A lysine sat between a tyrosine and a glycine on a loop of our target, offering a positive tip and a long, greasy stem. The target was a thioredoxin domain-containing protein from Dictyosteliales, and the binder was an antibody Fv.

Target sequence: MGLVKKIIVTSPTEFSSAIKEATSLSKVVFVSFISSLDKATCSLWCRDCQISEPVVNEAVEKSNKDIYLVECQIEREGYKGNPDHPYRTDPNIKLTAIPTLFVWTKEQNRLVEEDCADLEKVNKLIDGAF

Starting antibody: VH: QVQLQESGPGLVAPSQSLSITCTVSGFSLTSYKVNWVRQPPGKGLEWLGMIKPDGSTNYNSALKSRLSISKDNSKSQVFLKMNSLHTDDTARYYCARGVDNINDYWGQGTTLTVSS VL: DIVLTQSPASLSASVGETVTITCRASGNNYLDLAWYQQKQGKSPQLLVYSADILADGVPSRFSGSGSGTQYSLKINSLQPEDFGSYYCQHELSSPQTFGGGTKLEIK

Structure prediction before any mutation:
């Protein structure tokens, strides 16, 4: 109940192994794309991610479901303004913005940007995955 | 090559409605946002709203009661509709491609004049 | 909503001079600031994004800087083609806001 396992991915090259690990542990796996921590400010470099992070954390922690989460942290350099970023070009991800939250293998039904800051939408995504 | 081109009526009477079409090429509307921005003569830029790849929209709060943005992904077209026009709505209207809320490619713009 | 205040509203400079245009945000902008150039009668063009990253094809005489609430666009060795208006923009998903603009006239 609540967050059972979080796998942190800090590079796109780690994504495939992280998703394989998570799917070996659960039929239902959530995938999150958020900005990394900016060392200078000690805050996520993406403001939309700063707004959504506490909402997603609350939803995951308070869920009556067993949550397995792959959290992909994205460095600002190489991502911002780059349409060729690996997460944007990967046909199974096709990232358009951050934050983004979806159920692995159900990626068309996703929450993007301000939707990730809407607790009711996040709860509905979680509940709908089971 | 990425291109955006606006087309609209040019001249419209007050209280009427505006419909402007942004035709895009060189990218998919399922992968990129499109922003609408206007510029009254001799003045600065004003963001009107955007449409996201999934079809959801955000609007300038001061204008949202009069605005509607939609798209047809298969025709590569984005539509701006604005109701209850005032002479203050006279401006050049642009569409622009959005990547992370950065407008990296702009159309040439189309001028709307609201006059009797 | 973040309000962007540009200064100066206009300035004149000679070819070869260095000019600096500023953009102040009403709250911490977290480097989410873009700069656009608009030449007379043309559409805006992206110059800088993420506060200090030059867009493709932008001459290296342009540079952006800043953090927190204070941001600047610097043009070294001003050229005649740099005449026009400059706008800063907050890179938030809603609302996008633009500064009031700075008109740069070549003396």
């Amino acid at each position: 109940m609540g967050l059972v396992k979080k796998i942190i991915v800090t590079s796109p090259t780690e994504f495939s192994s992280a998703i394989k690990e998570a799917t070996s542990l659960s039929k239902v796996v959530f995938v999150s794309f958020i900005s990394s921590l900016d060392k200078a400010t000690c805050s996520l470099w993406c403001r939309d991610c700063q707004i959504s992070e506490p909402v997603v954390n609350e939803a995951v922690e308070k869920s009556n479901k067993d949550i397995y989460l792959v959290e992909c942290q994205i460095e600002r350099e190489g991502y911002k303004g780059n349409p060729d970023h690996p997460y944007r070009t990967d046909p199974n991800i096709k990232l358009t913005a951050i934050p983004t939250l979806f159920v692995w293998t159900k990626e068309q039904n996703r929450l993007v940007e301000e939707d990730c800051a809407d607790l009711e939408k996040v709860n509905k995504l979680i509940d709908g995955a089971f | 090559q990425v291109q955006l081109q606006e087309s609209g009526p040019g001249l419209v009477a007050p209280s009427q409605s505006l419909s402007i079409t942004c035709t895009v090429s060189g990218f998919s509307l399922t992968s990129y946002k499109v922003n609408w921005v206007r510029q009254p003569p001799g003045k600065g830029l004003e963001w009107l709203g955007m449409i996201k790849p999934d079809g959801s929209t955000n609007y300038n709060s001061a204008l949202k009661s009069r605005l509607s943005i939609s798209k047809d992904n298969s025709k590569s077209q984005v539509f701006l509709k604005m109701n209850s026009l005032h002479t203050d709505d006279t401006a050049r209207y642009y569409c622009a491609r959005g990547v992370d809320n950065i407008n990296d490619y702009w159309g040439q713009g189309t001028t709307l004049t609201v006059s009797s | 909503d973040i309000v962007l205040t540009q200064s100066p509203a206009s300035l004149s400079a000679s070819v070869g001079e260095t000019v600096t245009i500023t953009c102040r945000a009403s709250g911490n902008n977290y480097l989410d600031l873009a700069w656009y150039q608009q030449k007379q009668g043309k559409s805006p063009q992206l110059l800088v994004y993420s506060a200090d990253i030059l867009a493709d094809g932008v001459p290296s005489r342009f540079s952006g800087s800043g953090s927190g609430t204070q941001y600047s666009l610097k043009i070294n060795s001003l050229q005649p083609e740099d005449f026009g208006s400059y706008y800063c923009q907050h890179e938030l998903s809603s609302p996008q806001t633009f500064g009031g603009g700075t008109k740069l006239e070549i003396k």

The structures and binding effects you will hear about, however plausible, were all computed and never measured. Numbering runs sequentially along each chain, with no antibody scheme. Binder residues are labelled heavy or light, and all others belong to the target. A script chose the edits and applied them to the best design so far, which I'll call the current lead. The starting antibody had no reliable modelled pose.

## Design 1

For the heavy S31E and light L31V/E91Y/L92F variant, we expected weaker binding than the starting antibody's. The edits added an acid to CDR-H1, shortened a hydrophobic side chain in CDR-L1 and put two aromatic rings into CDR-L3. Neither antibody docked convincingly, so there were no contacts to explain the decline, and we kept the start.

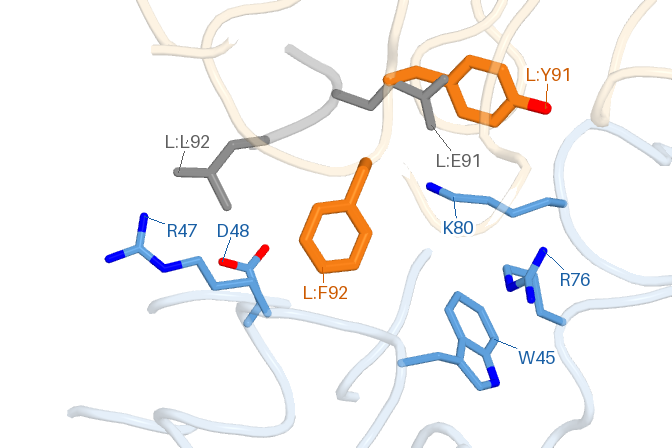
Light E91Y/L92F near target W45, R47, D48, R76 and K80, with old side chains gray, new ones orange and target residues blue. The close-ups each come from a single predicted structure, whose polar contacts are dashed; some don't hold up in repeat predictions, and the text doesn't count them.

## Design 2

Once heavy D100I was made, the predicted interaction was undermined. A CDR-H3 carboxylate had become a branched hydrocarbon, unable to form salt bridges. With both poses uncertain, we could not tie the loss to any target residue, and the aspartate stayed.

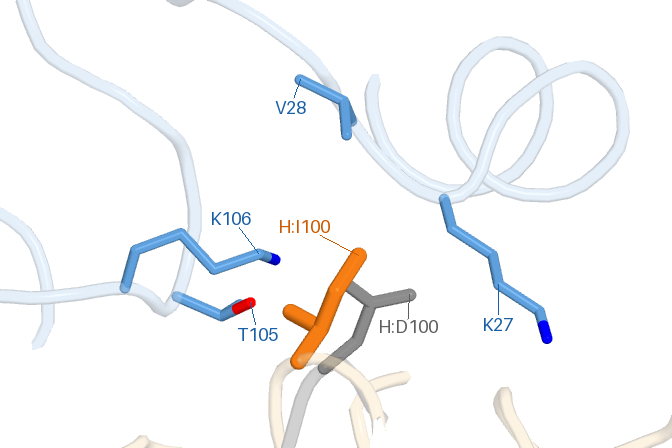
Heavy D100I near target K27, V28, T105 and K106, with the old binder laid onto the new pose.

## Design 3

With light I53L, modelled binding improved. This CDR-L2 edit only moved a branch point in the side chain, and the leucine made no consistent contact with the target. Any effect was presumably indirect, perhaps through the shape of the loop. This design became the current lead and gave us a pose we could read.

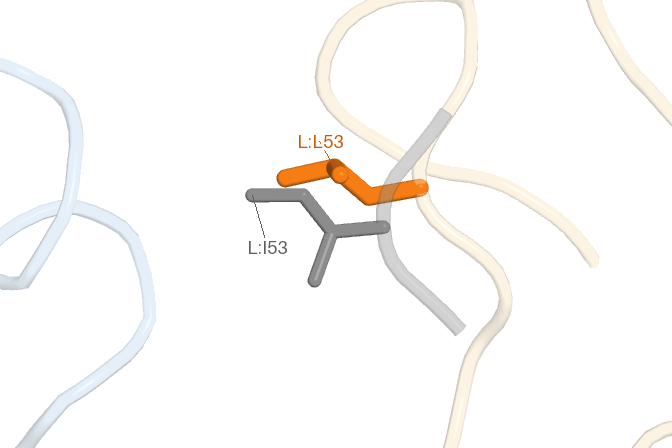
Light I53L, with no target residue close enough to be drawn.

## Design 4

Our affinity prediction for light L92T was an improvement over the current lead. The CDR-L3 leucine had only brushed R47 and D48, both in a target helix. The smaller, polar threonine had no lasting contact, and neighbouring light S93 lost its hydrogen bond to D48. These contacts did not explain the gain, but the threonine was carried forward.

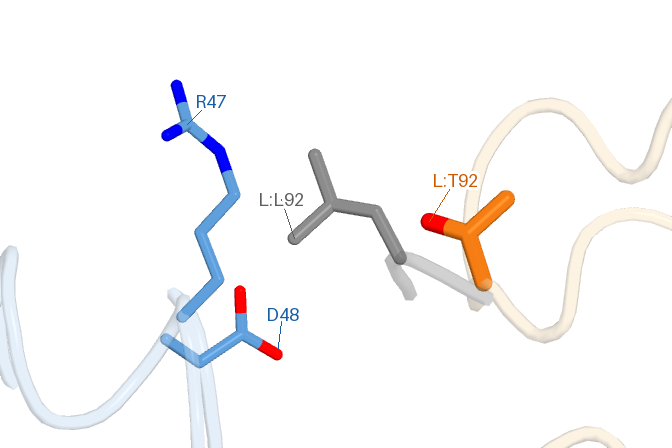
Light L92T beside target R47 and D48.

## Design 5

As long as heavy I102Y was included, the binder was expected to fall far short of the current lead. This CDR-H3 isoleucine had rested against K80, our loop lysine, whose stem suits an aliphatic partner. With tyrosine, no dependable pose remained. The ring may have been too bulky for that spot, so isoleucine stayed.

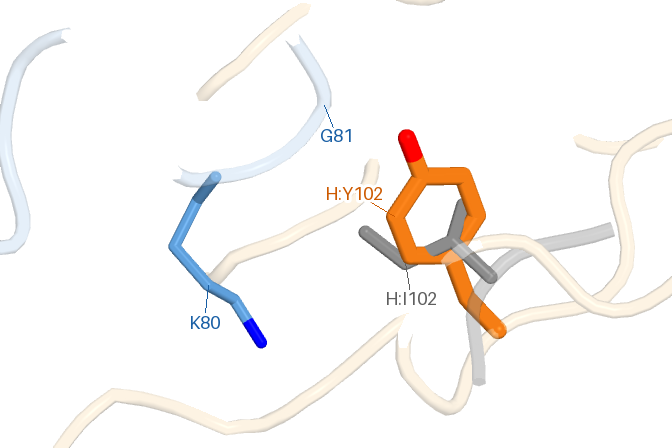
Heavy I102Y near target K80 and G81.

## Design 6

For the heavy S31L/Y32F variant, we expected much stronger binding than the current lead's. In CDR-H1, the serine had only grazed T96, whereas the leucine settled against K94. Heavy position 32 lay against P83 both with and without its hydroxyl. A leucine on a lysine stem and a ring on a proline both bury nonpolar surface, which plausibly helped, though neither edit was tested alone. The pair entered the current lead.

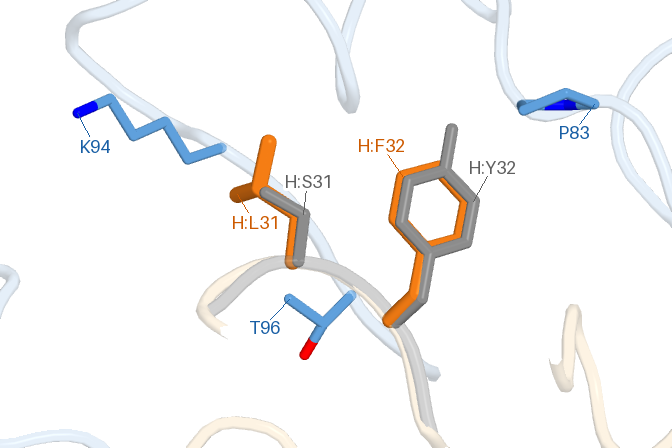
Heavy S31L/Y32F with target P83, K94 and T96.

## Design 7

Once heavy P53S/N58A and light Y30Q/L53V were made, the modelled interaction was severely undermined. In CDR-H2, heavy P53 had leaned on T96 and heavy N58 had skimmed E114. Light Y30 had packed against R47 from CDR-L1, while light L53 had no regular partner. Afterwards the pose was unreliable. Giving up two packing side chains could account for that, but the four edits could not be separated, and all were dropped.

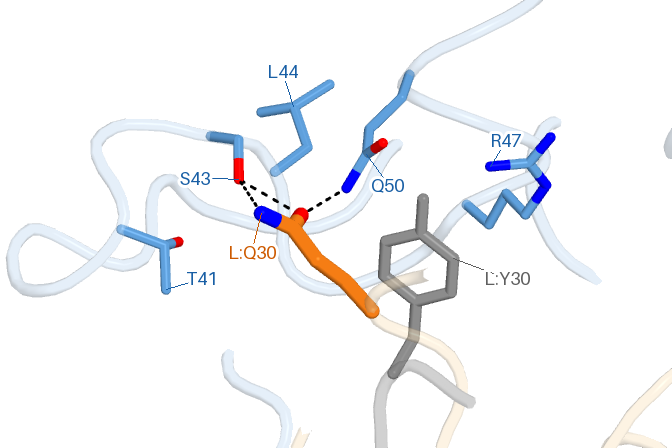
Light Y30Q near target T41, S43, L44, R47 and Q50.

## Design 8

With light L31P, predicted binding weakened sharply. The backbone of this CDR-L1 leucine had hydrogen-bonded to R76, and the proline made no stable target contact. Proline restricts the backbone and lacks an amide hydrogen, so in this setting it may have disturbed the loop's fit with nothing in return. The current lead stood.

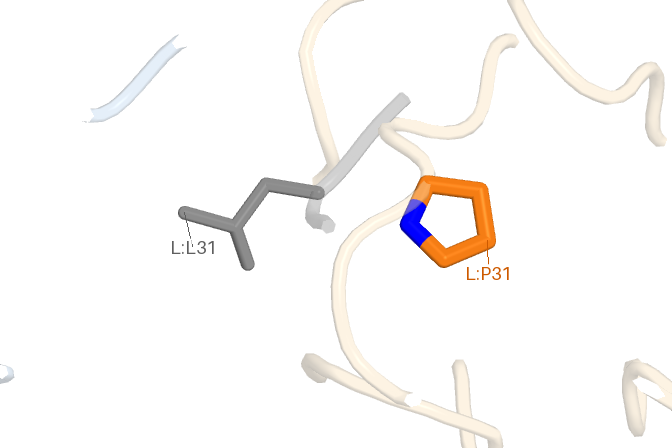
Light L31P, with the old binder laid onto the new pose and no target residue near enough to draw.

## Design 9

For light L31P/T92L, the affinity forecast was a steep decline from the current lead. The proline again gave up the backbone bond to R76. The restored leucine, unlike the threonine, packed against R47, while light S50 gained a backbone hydrogen bond to R76 and light S93 regained D48. However, heavy I102 came off K80. The new contacts apparently did not make up for the losses, and we kept neither edit.

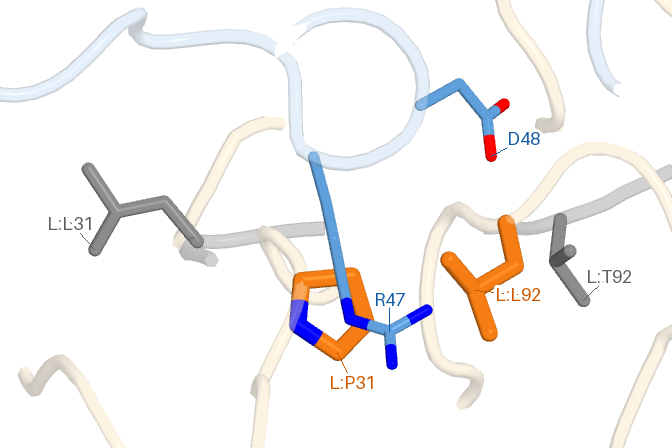
Light L31P/T92L near target R47 and D48, with the old binder laid onto the new pose.

## Design 10

As long as heavy N58S and light N29I/L31P/T92L were included, the binder was predicted to outbind the current lead. Light P31 now packed against R76 in place of the old backbone bond, and light L92 lay against R47. Light I29 just reached R47, where the asparagine had made no steady contact, and heavy S58 gave up the faint touch on E114.

The neighbours shifted too. Light Y30 lost its packing on R47, but light N28 gained a backbone hydrogen bond to it. Light E91 formed a salt bridge with R76 and packed against K80.

Notice that only heavy N58S and light N29I separated this design from the previous one. One or both changed how the proline and leucine fared, perhaps by letting the light-chain loops reseat around the arginines. All four edits passed into the current lead.

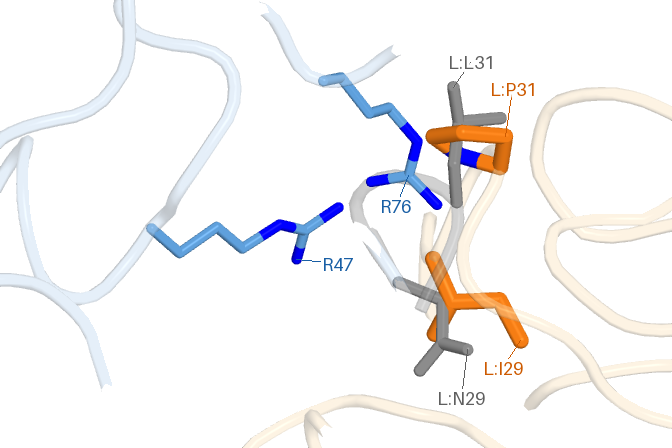
Light N29I/L31P with target R47 and R76.

## Design 11

For the heavy R97Y and light Y30M variant, we expected far weaker binding than the current lead's. Heavy R97, at the base of CDR-H3, had scarcely met P83, and the tyrosine had no consistent contact. Light Y30 had brushed R47, and the methionine merely brushed T41, W45 and R47.

The larger changes lay elsewhere. Heavy V99 gained packing on R88, but heavy F32 left P83, heavy P53 left T96, and heavy K52 lost its salt bridge with E113. One or both original residues may have helped position the heavy-chain loops, and we kept both.

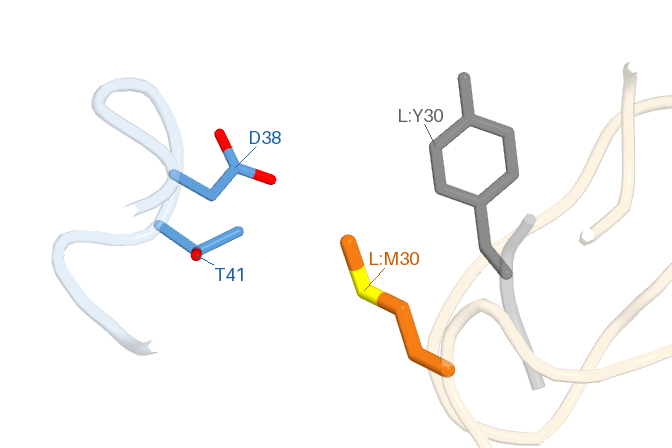
Light Y30M near target D38 and T41.

## Design 12

Once light D32N/S50L was made, the computed interaction was badly undermined. Light D32, in CDR-L1, had formed salt bridges with both R76 and K80, whereas the neutral asparagine only hydrogen-bonded to K80. In CDR-L2, light S50 had hydrogen-bonded to R76, and the leucine instead packed against R76 and K80.

Light E91 gained a backbone hydrogen bond to K80 but lost its packing there and its salt bridge with R76, and light N28 lost its bond to R47. The likely lesson was that this basic pair needed charged and polar partners as well as packing, although we could not divide the cost between the edits. Both were discarded.

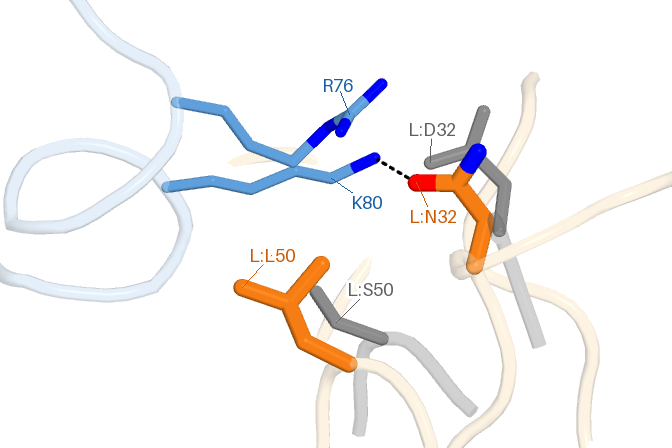
Light D32N/S50L with target R76 and K80.

## Design 13

With light P31K/L92S, predicted binding weakened. The lysine traded the proline's packing on R76 for a backbone hydrogen bond, and the small serine lost the leucine's hold on R47. Three contacts gained in design 10 also vanished: light N28's bond to R47, and light E91's salt bridge with R76 and packing on K80. This suggested that the proline, the leucine or both supported that arrangement, and the current lead was unchanged.

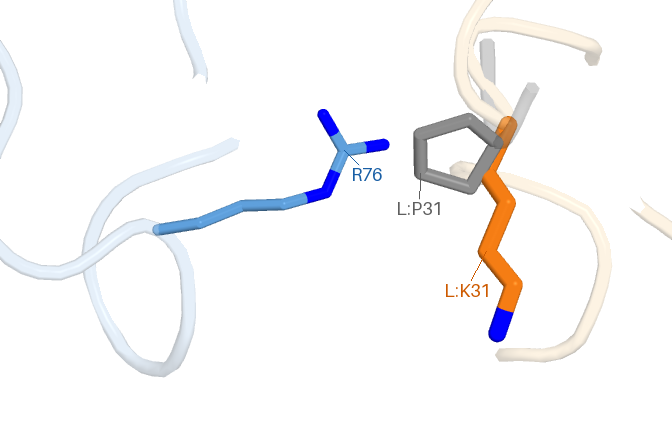
Light P31K beside target R76.

## Design 14

The affinity prediction for heavy D100E was a large decline from the current lead. The aspartate had packed against K80, made a backbone hydrogen bond to it, hydrogen-bonded to the backbone of G81 and formed a salt bridge with R88.

Glutamate kept the R88 bridge but otherwise moved, hydrogen-bonding to Y79, packing against Y79 and A97, and approaching the like charge of E113. Light Y49 picked up packing on K80 and G81, while light S93 lost its bond to D48. One extra methylene seemed enough to spoil the fit, so the aspartate stayed.

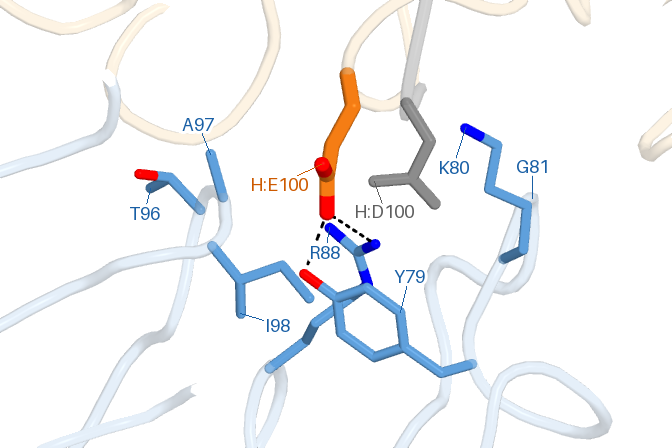
Heavy D100E among target Y79, K80, G81, R88, T96, A97 and I98.

## What the predictions favored

The best overall was design 10, with a confidently modelled interface and far better predicted binding than the start. It carried heavy S31L/Y32F/N58S and light N29I/L31P/I53L, with light position 92 back at leucine.

Final antibody: VH: QVQLQESGPGLVAPSQSLSITCTVSGFSLTLFKVNWVRQPPGKGLEWLGMIKPDGSTSYNSALKSRLSISKDNSKSQVFLKMNSLHTDDTARYYCARGVDNINDYWGQGTTLTVSS VL: DIVLTQSPASLSASVGETVTITCRASGNIYPDLAWYQQKQGKSPQLLVYSADLLADGVPSRFSGSGSGTQYSLKINSLQPEDFGSYYCQHELSSPQTFGGGTKLEIK

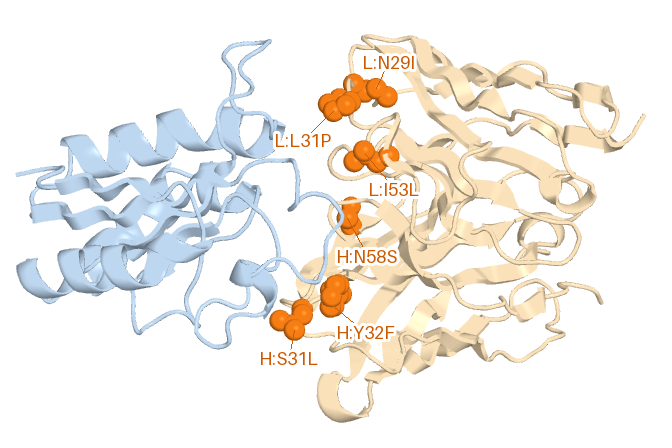
The final complex, with the target pale blue, the binder pale orange and side chains that differ from the start as orange spheres.

So what did this target want? Around R76 and K80, the predictions favored acids at light D32 and E91, a small polar partner at light S50, and aliphatic packing from heavy I102. Heavy D100 tied K80 and G81 to R88, apparently needing both its charge and its short reach, while heavy V99 covered G81.

On the heavy side, the models favored nonpolar side chains, with heavy L31 on K94, heavy F32 on P83 and heavy P53 on T96. Lysines met the acidic patch, heavy K33 pairing with E113 and heavy K52 with E113 and E114. Heavy D54 remained near the like charge of D115, an untested possible liability.

On the light side, light N28 and L92 held R47, light S93 bonded to D48, and light P31 packed against R76. That proline was favored only in the design that also carried heavy N58S and light N29I.

The predictions argued against lengthening or removing the acid at heavy 100, placing tyrosine at heavy 102, and exchanging the polar partners of R76 and K80 for neutral or greasy ones. They also cautioned against treating lightly contacting residues as free to change.